User: What chemical problem does this site on an SDR family oxidoreductase from Pseudomonadota pose for a 72-residue minibinder?

Target: MATMSYRFTPPQAPAVDARARIAVFGAAGATGQHAVRHALAAGHRVSAFLADPTHLPLSHEGLRLVHADPLVPQSLQGVLEGHDAVLCLVGHKPETLQQPDAAASRQPPLAALATRHLVAAMSEAGVDRMVLLGAAGVGNSVVAGPLGLGRWLQRLMPEVMADKERQEALVRGSSLRWTVLRPARFSHAPAGGPLHVGENLRWGWRGISREDVAALMVRLIDDTSAIGKVLTVA

Starting binder: DDLDLDIDLEDDADFIIMVIFSMGLKEAARDPDIRRLVRDRYREYRSRGRRVSDAELRDIFRSVLAAIEKAR

The predicted pose of the binder on its target:
């Protein structure tokens, strides 16, 4: 069976007065904070879902902080009504892997469980658009990395990688209009460089900034060609 | 930046350094003290006369990550 290739089209100017209400989960994390800022800059209203609102020190007239924990499904009851899309950056994402205190503490990898609750809450609210931040080295990307890196990620962090695999599988198996975005290795390189996006993109040692990944997630909300796609960005 | 590591990928200690680099810990992956720590821990396990297990490799990796955090 031939594999359909996704080709990233540079964003065109958005429709005048187009405005959506975007729910962001994982908003306190490094990538999530960029996603909130970029969604607000694009003119969207943003609900940032946080267990502790002090972890997002940002004020904006289009920003609402919502106290909810997707590990507690009751906290999600009713909170997604009126939203147009969800950006999901929950769990042991690449930023978490780069926080050695998480490695030292052996924090349990519960991204799949949180995502199961989130998908259910979306269905109940009639919200069907999700863009999920995945991980390089998960699924068929395990062999696409340089020098067997994907296999080594699996060997060294098997619980985290398994959790990310389950998270992706939950979203891909849902009835949502989903997109999964797998970032290549994060770096501290400045944002604004060229992006390479593809379904079977080989990912290399070239890093990508968290800001560029977040900006892409926001742009993908309205990209109907990305629905049902697992994309790698590098 | 393209990977420019002076690594000979002959043993599993070198692959641990590769993973550290891939996580965005570029300075740590090039730090001679971090590299020595990985190799010393690997040699310690290796000296037991058998192949280093995946569990032992994870132990090295986690202890090195803890050392990286402590040095920050």
């Amino acid at each position: 069976m031939a594999t359909m290739s996704y080709r990233f089209t540079p964003p065109q100017a958005p429709a005048v007065d187009a405005r959506a209400r975007i729910a962001v989960f994982g908003a306190a994390g490094a990538t999530g904070q960029h996603a909130v800022r970029h969604a607000l800059a694009a003119g969207h209203r943003v609900s940032a879902f946080l267990a502790d609102p002090t972890h997002l020190p940002l004020s904006h007239e289009g920003l609402r902080l919502v106290h909810a924990d997707p590990l507690v499904p009751q906290s999600l009851q009713g909170v997604l009504e009126g939203h147009d899309a969800v950006l999901c950056l929950v769990g042991h994402k690449p930023e978490t892997l780069q926080q050695p205190d998480a490695a030292a503490s052996r924090q349990p990898p519960l991204a799949a469980l949180a995502t199961r609750h989130l998908v259910a809450a979306m269905s109940e609210a009639g919200v069907d658009r999700m863009v999920l931040l995945g991980a390089a080295g998960v699924g068929n990307s395990v062999v696409a990395g340089p020098l067997g890196l994907g296999r080594w990620l699996q060997r060294l962090m098997p619980e985290v990688m398994a959790d990310k695999e389950r998270q992706e599988a939950l979203v891909r198996g849902s009835s949502l209009r989903w997109t999964v975005l797998r970032p290549a290795r994060f770096s501290h390189a400045p944002a604004g460089g060229p992006l390479h996006v593809g379904e079977n993109l080989r990912w290399g040692w070239r890093g990508i900034s968290r800001e560029d990944v977040a900006a892409l997630m926001v742009r993908l909300i309205d990209d109907t060609s990305a629905i049902g796609k697992v994309l790698t960005v590098a | 930046d393209d990977l420019d590591l002076d690594i000979d990928l002959e043993d599993d200690a070198d692959f641990i350094i590769m993973v550290i680099f891939s996580m965005g810990l570029k300075e740590a992956a090039r730090d001679p003290d971090i590299r020595r720590l990985v190799r010393d821990r690997y040699r310690e396990y290796r000296s037991r006369g058998r192949r280093v297990s995946d569990a032992e490799l994870r132990d090295i990796f986690r202890s090195v990550l803890a050392a990286i955090e402590k040095a920050r």

Advisor: The binder must cover greasy side chains, including target L149, W152, L156 and W205, while accommodating the charges of target R155, E159 and R185. All structures and binding effects here are computed predictions, not experimental findings. Residues numbered up to 72 are the binder's; higher numbers are the target's.

User: Binder F15 rests on target W152, and loop residue G24 grazes F186 and H188. Does F15Y with G24S affect binding?

Advisor: It seems to: predicted binding weakens, so the starting design stays. No reliable pose emerges to show which mutation is responsible.

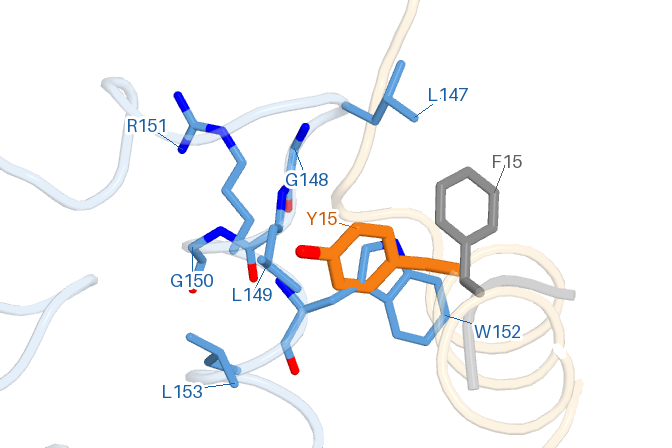
F15Y overlaid on the earlier pose near target L149 and W152, with the old side chain gray, the new orange and target residues blue. Only one of the repeated predictions is pictured each time, with dashes for its possible hydrogen bonds; a bond that most other predictions lack is treated as absent in the text.

User: In binder helix 4, F61 lies against target L156 and M157, while L65 brushes P100. Do F61Y and L65Y improve recognition?

Advisor: No, predicted recognition worsens, and both are dropped. The pose is uncertain, though a hydroxyl may suit the greasy surroundings of position 61 poorly.

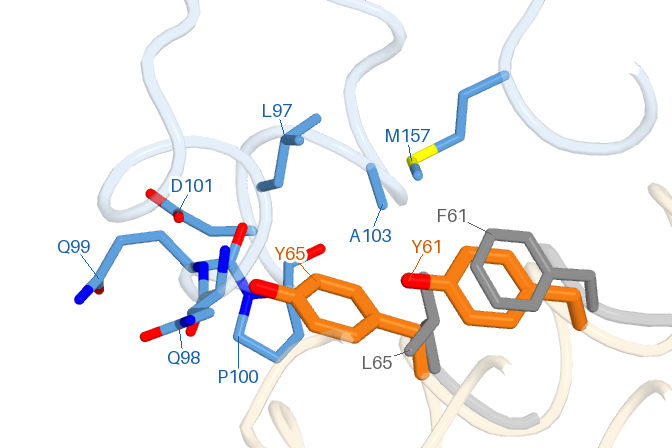
F61Y and L65Y overlaid on the earlier pose near target L97, P100 and M157.

User: Is G24L alone, at the glycine beside target F186 and H188, an improvement?

Advisor: No, it is a predicted step backward, with no dependable pose. Both variants replacing G24 lose ground, so this loop may need glycine's small size or backbone freedom.

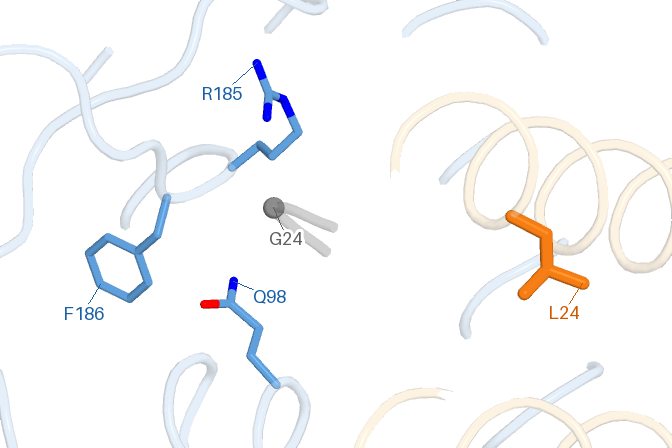
G24L overlaid on the earlier pose near target Q98, R185 and F186.

User: S22, in binder helix 1, touches target L149 and R185. Does S22F give better affinity?

Advisor: Yes, predicted affinity is better, and S22F is kept. The ring retains both partners and adds target L153, A184 and W203, probably filling a hydrophobic hollow that serine leaves open. Elsewhere, binder D1 gains a hydrogen bond to S187 and V19 reaches L153, while M18 loses W152.

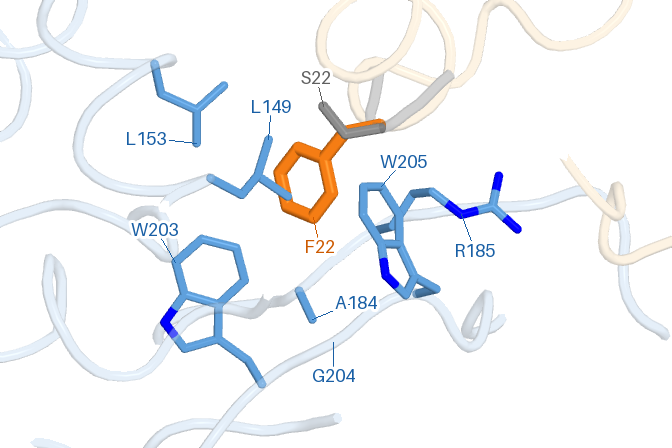
S22F among target L149, L153, A184, R185 and W203.

User: Binder L9 touches target L147, and M18 sits against L149 and W205. Tell me whether L9R with M18I affects binding.

Advisor: It seems to: modelled binding weakens sharply, and neither is kept. Without a trustworthy pose, I can only suggest that arginine puts charge against a greasy patch, or that branched isoleucine cannot match methionine's flexible reach.

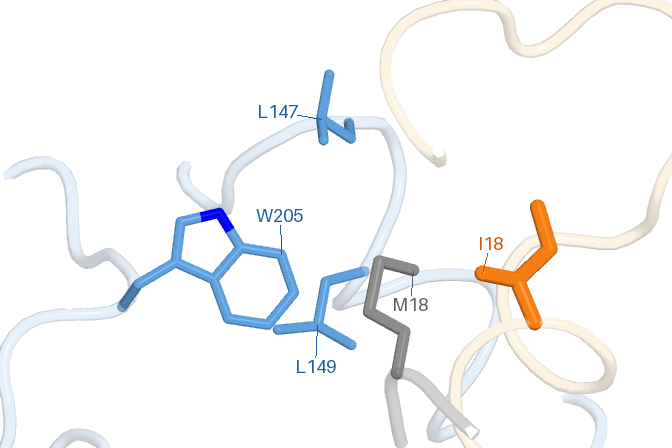
M18I overlaid on the earlier pose near target L147, L149 and W205.

User: The binder's terminal R72 has no lasting target contact. Does R72Q improve recognition?

Advisor: No, predicted recognition is essentially unaffected, and R72 stays. Glutamine finds no steady partner either, which probably explains the indifference.

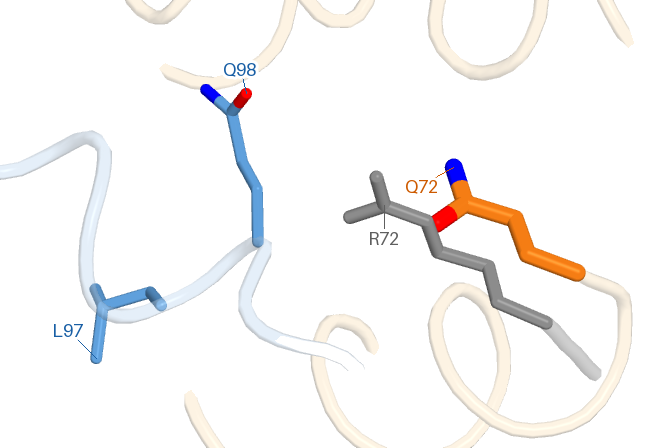
R72Q with target L97 and Q98.

User: Binder F15 contacts target W152, and E69 contacts P100. Is F15H with E69M an improvement on the best design so far?

Advisor: Yes, a predicted improvement, and both carry forward. H15 keeps a ring against W152, M69 only skims target Q98, and binder M18 regains W152. That restored packing may help, but this trial cannot separate the two mutations.

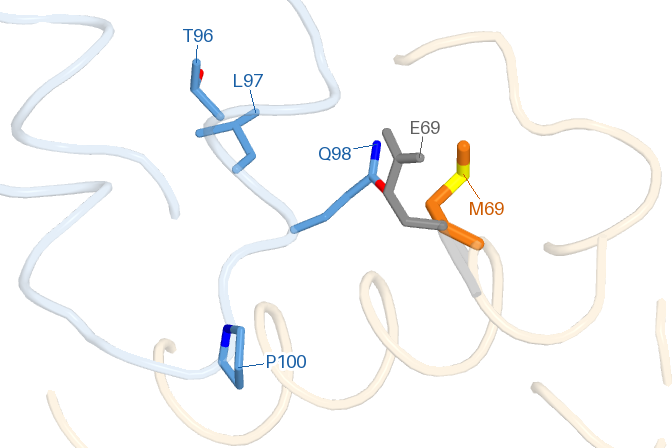
E69M near target L97, Q98 and P100.

User: Binder F22 nestles among target L149, L153, A184, R185, W203 and W205, while F61 covers L156 and M157. Do F22E and F61V give better affinity?

Advisor: No, expected affinity is far poorer, with no credible pose, so both phenylalanines stay. Burying a carboxylate is likely costly, and valine may be too short to replace a ring.

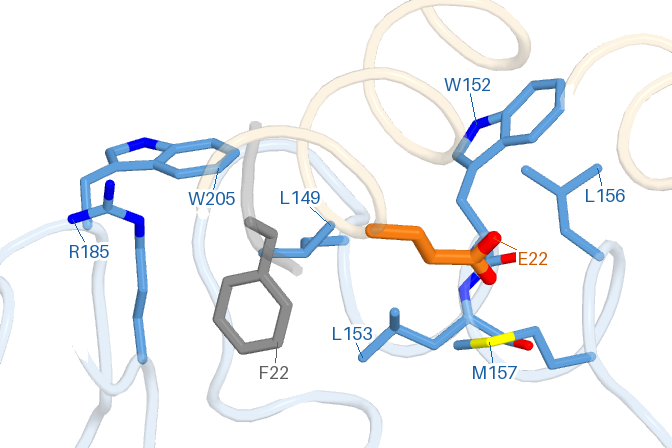
F22E overlaid on the earlier pose near target L149, L153, R185 and W205.

User: Binder H15 leans on target W152, and R62 forms a salt bridge with E159. Does H15S with R62E affect binding?

Advisor: It seems to: predicted binding weakens greatly, and both are discarded. The pose is unresolved, but serine may give up the ring packing, and glutamate may repel E159.

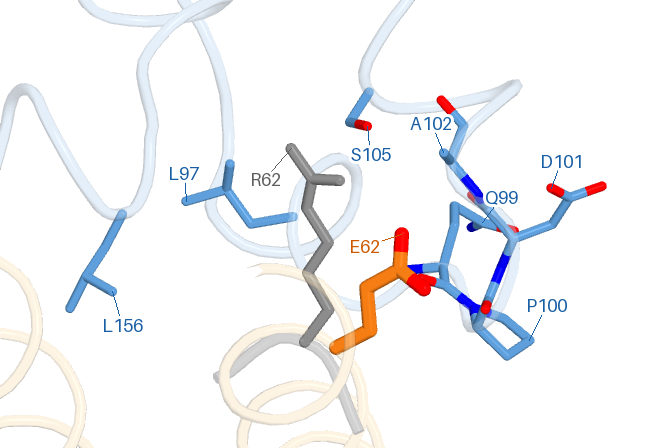
R62E overlaid on the earlier pose near target L97, D101 and L156.

User: Binder D1 pairs with target R185 and hydrogen-bonds to S187, while D54 pairs with R155. Do D1E and D54E improve recognition?

Advisor: No, modelled recognition worsens, so the aspartates remain. E54 keeps its salt bridge and lies along R155, but E1 has no stable contact, and binder R58 loses its hydrogen bond to the R155 backbone. Even with charge preserved, extra length may upset polar geometry.

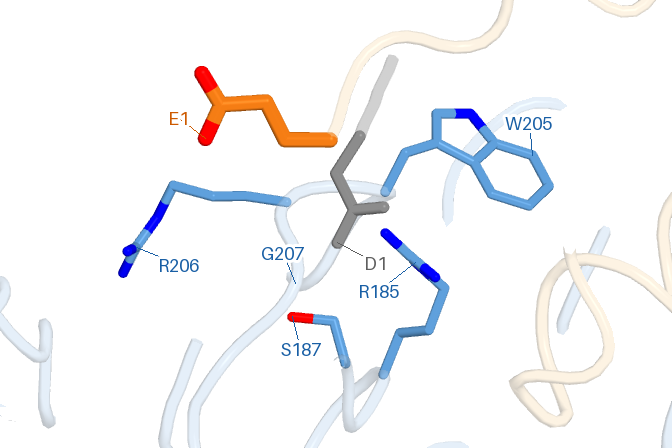
D1E near target R185, S187 and R206.

User: Binder loop residue L3 rests on target W205. Is L3D an improvement?

Advisor: Yes, it is predicted to be, and it is kept. The pose shifts, and D3 forms a salt bridge with target R185, touches R206 and hydrogen-bonds to the G207 backbone. Binder M69 reaches P100, while D1 loses R185 and S187, and V19 loses L153. An acid beside this basic loop seems to outweigh those losses.

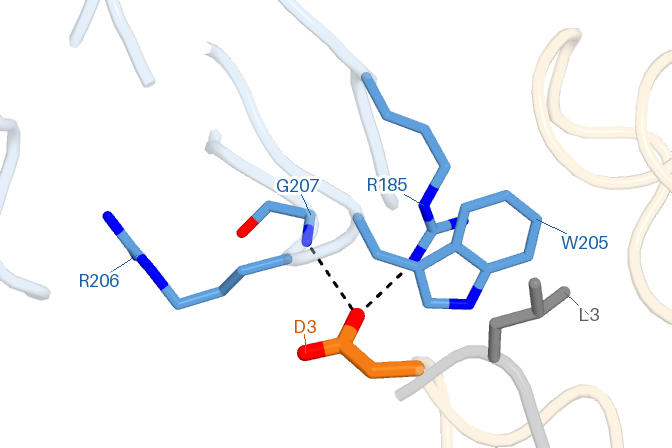
L3D near target R185, R206 and G207, with the old binder overlaid on the new pose.

User: Binder D12 touches target W152, and R62 still pairs with E159. Do D12E and R62Q give better affinity?

Advisor: No, computed affinity is about equal, and neither is adopted. E12 keeps W152 and adds a salt bridge to target R155. Q62 gives up E159 and merely grazes Q98, and binder M23 loses L97. The gain and losses may cancel.

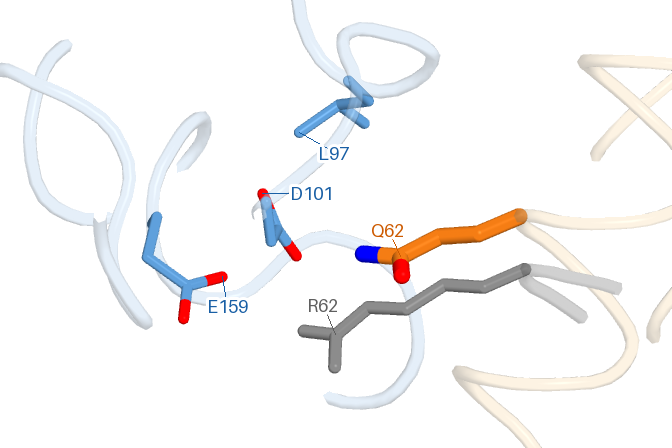
R62Q near target L97, D101 and E159.

User: Binder I16 meets target L156, and L57 meets W152. Tell me whether I16L with L57V affects binding.

Advisor: It seems to: predicted binding is much weaker, and both are rejected. No reliable pose explains it. Since both mutations preserve hydrophobicity, shape and reach may matter here.

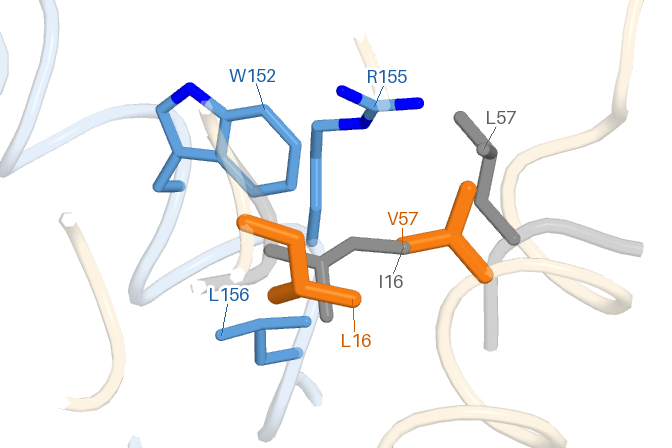
I16L and L57V near target W152, R155 and L156.

User: Binder D2 holds target R185 through a salt bridge and a backbone hydrogen bond, and also hydrogen-bonds to S187. K26, in helix 2, has no steady partner. Do D2E and K26P improve recognition?

Advisor: Yes, predicted recognition improves, and both are kept. E2 trades those contacts for a hydrogen bond to the target H188 backbone, while P26 stays off the interface. The contacts do not explain the gain; proline might stiffen the binder locally.

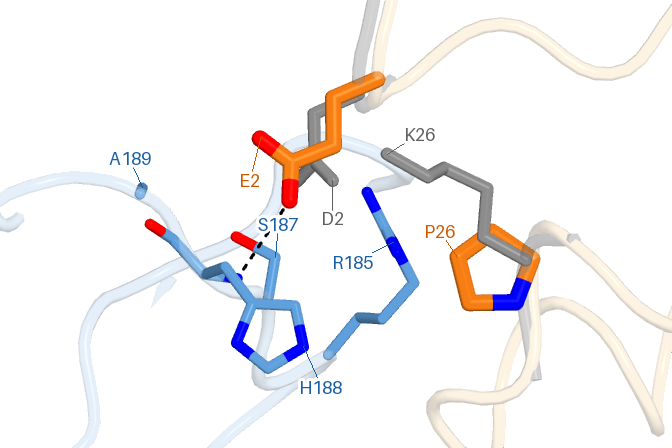
D2E and K26P with target R185, S187, H188 and A189.

User: With binder E2 on the target H188 backbone and L57 on W152, do E2V and L57R give better affinity than the best design so far?

Advisor: No, predicted affinity is far poorer, and neither carries forward. V2 lies against target W205, and binder D3 loses its hold on R185, R206 and G207. R57 still touches W152 but brings positive charge near target R155. Either the lost loop contacts or repulsion could be responsible.

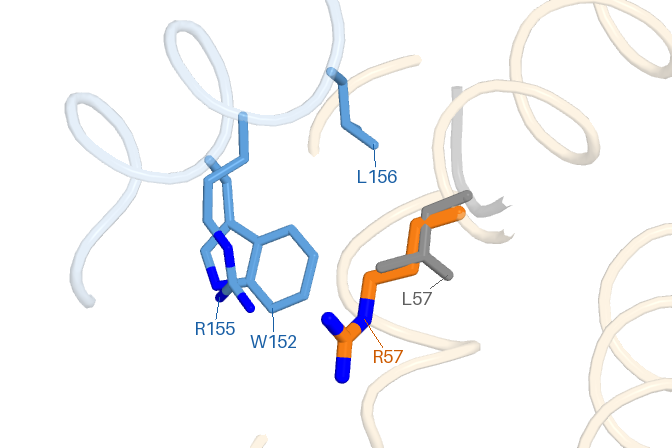
L57R near target W152, R155 and L156.

User: Which design is best overall?

Advisor: The one carrying D2E, L3D, F15H, S22F, K26P and E69M. It is predicted to bind far better than the start, with a confidently modelled interface.

Its sequence: DEDDLDIDLEDDADHIIMVIFFMGLPEAARDPDIRRLVRDRYREYRSRGRRVSDAELRDIFRSVLAAIMKAR

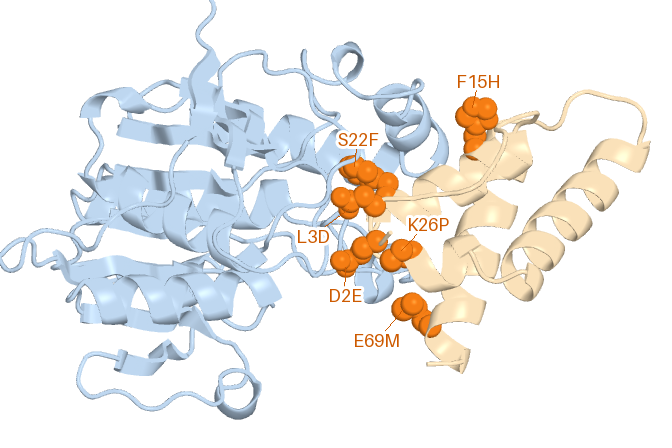
The final complex, with the target pale blue, the binder pale orange and side chains that differ from the start as orange spheres.

User: What does this target want from a binder?

Advisor: The predictions favor a closely fitted hydrophobic core with complementary charges around it. The clearest evidence, from single mutations, supports an aromatic ring at binder position 22, against target L149, L153 and W203, and aspartate at position 3, beside target R185.

Paired mutations suggest, less directly, keeping a ring at binder position 15 and the nonpolar L9, I16, M18, L57 and F61 over target L147, W152, L156, M157 and W205. At the rim, binder E2 reaches the target H188 backbone, D54 pairs with R155, and R62 pairs with E159, though that last bridge seems replaceable.

The predictions argue against adding charge to the core, shrinking or reshaping its side chains, replacing binder G24, or introducing like charges opposite target R155 and E159.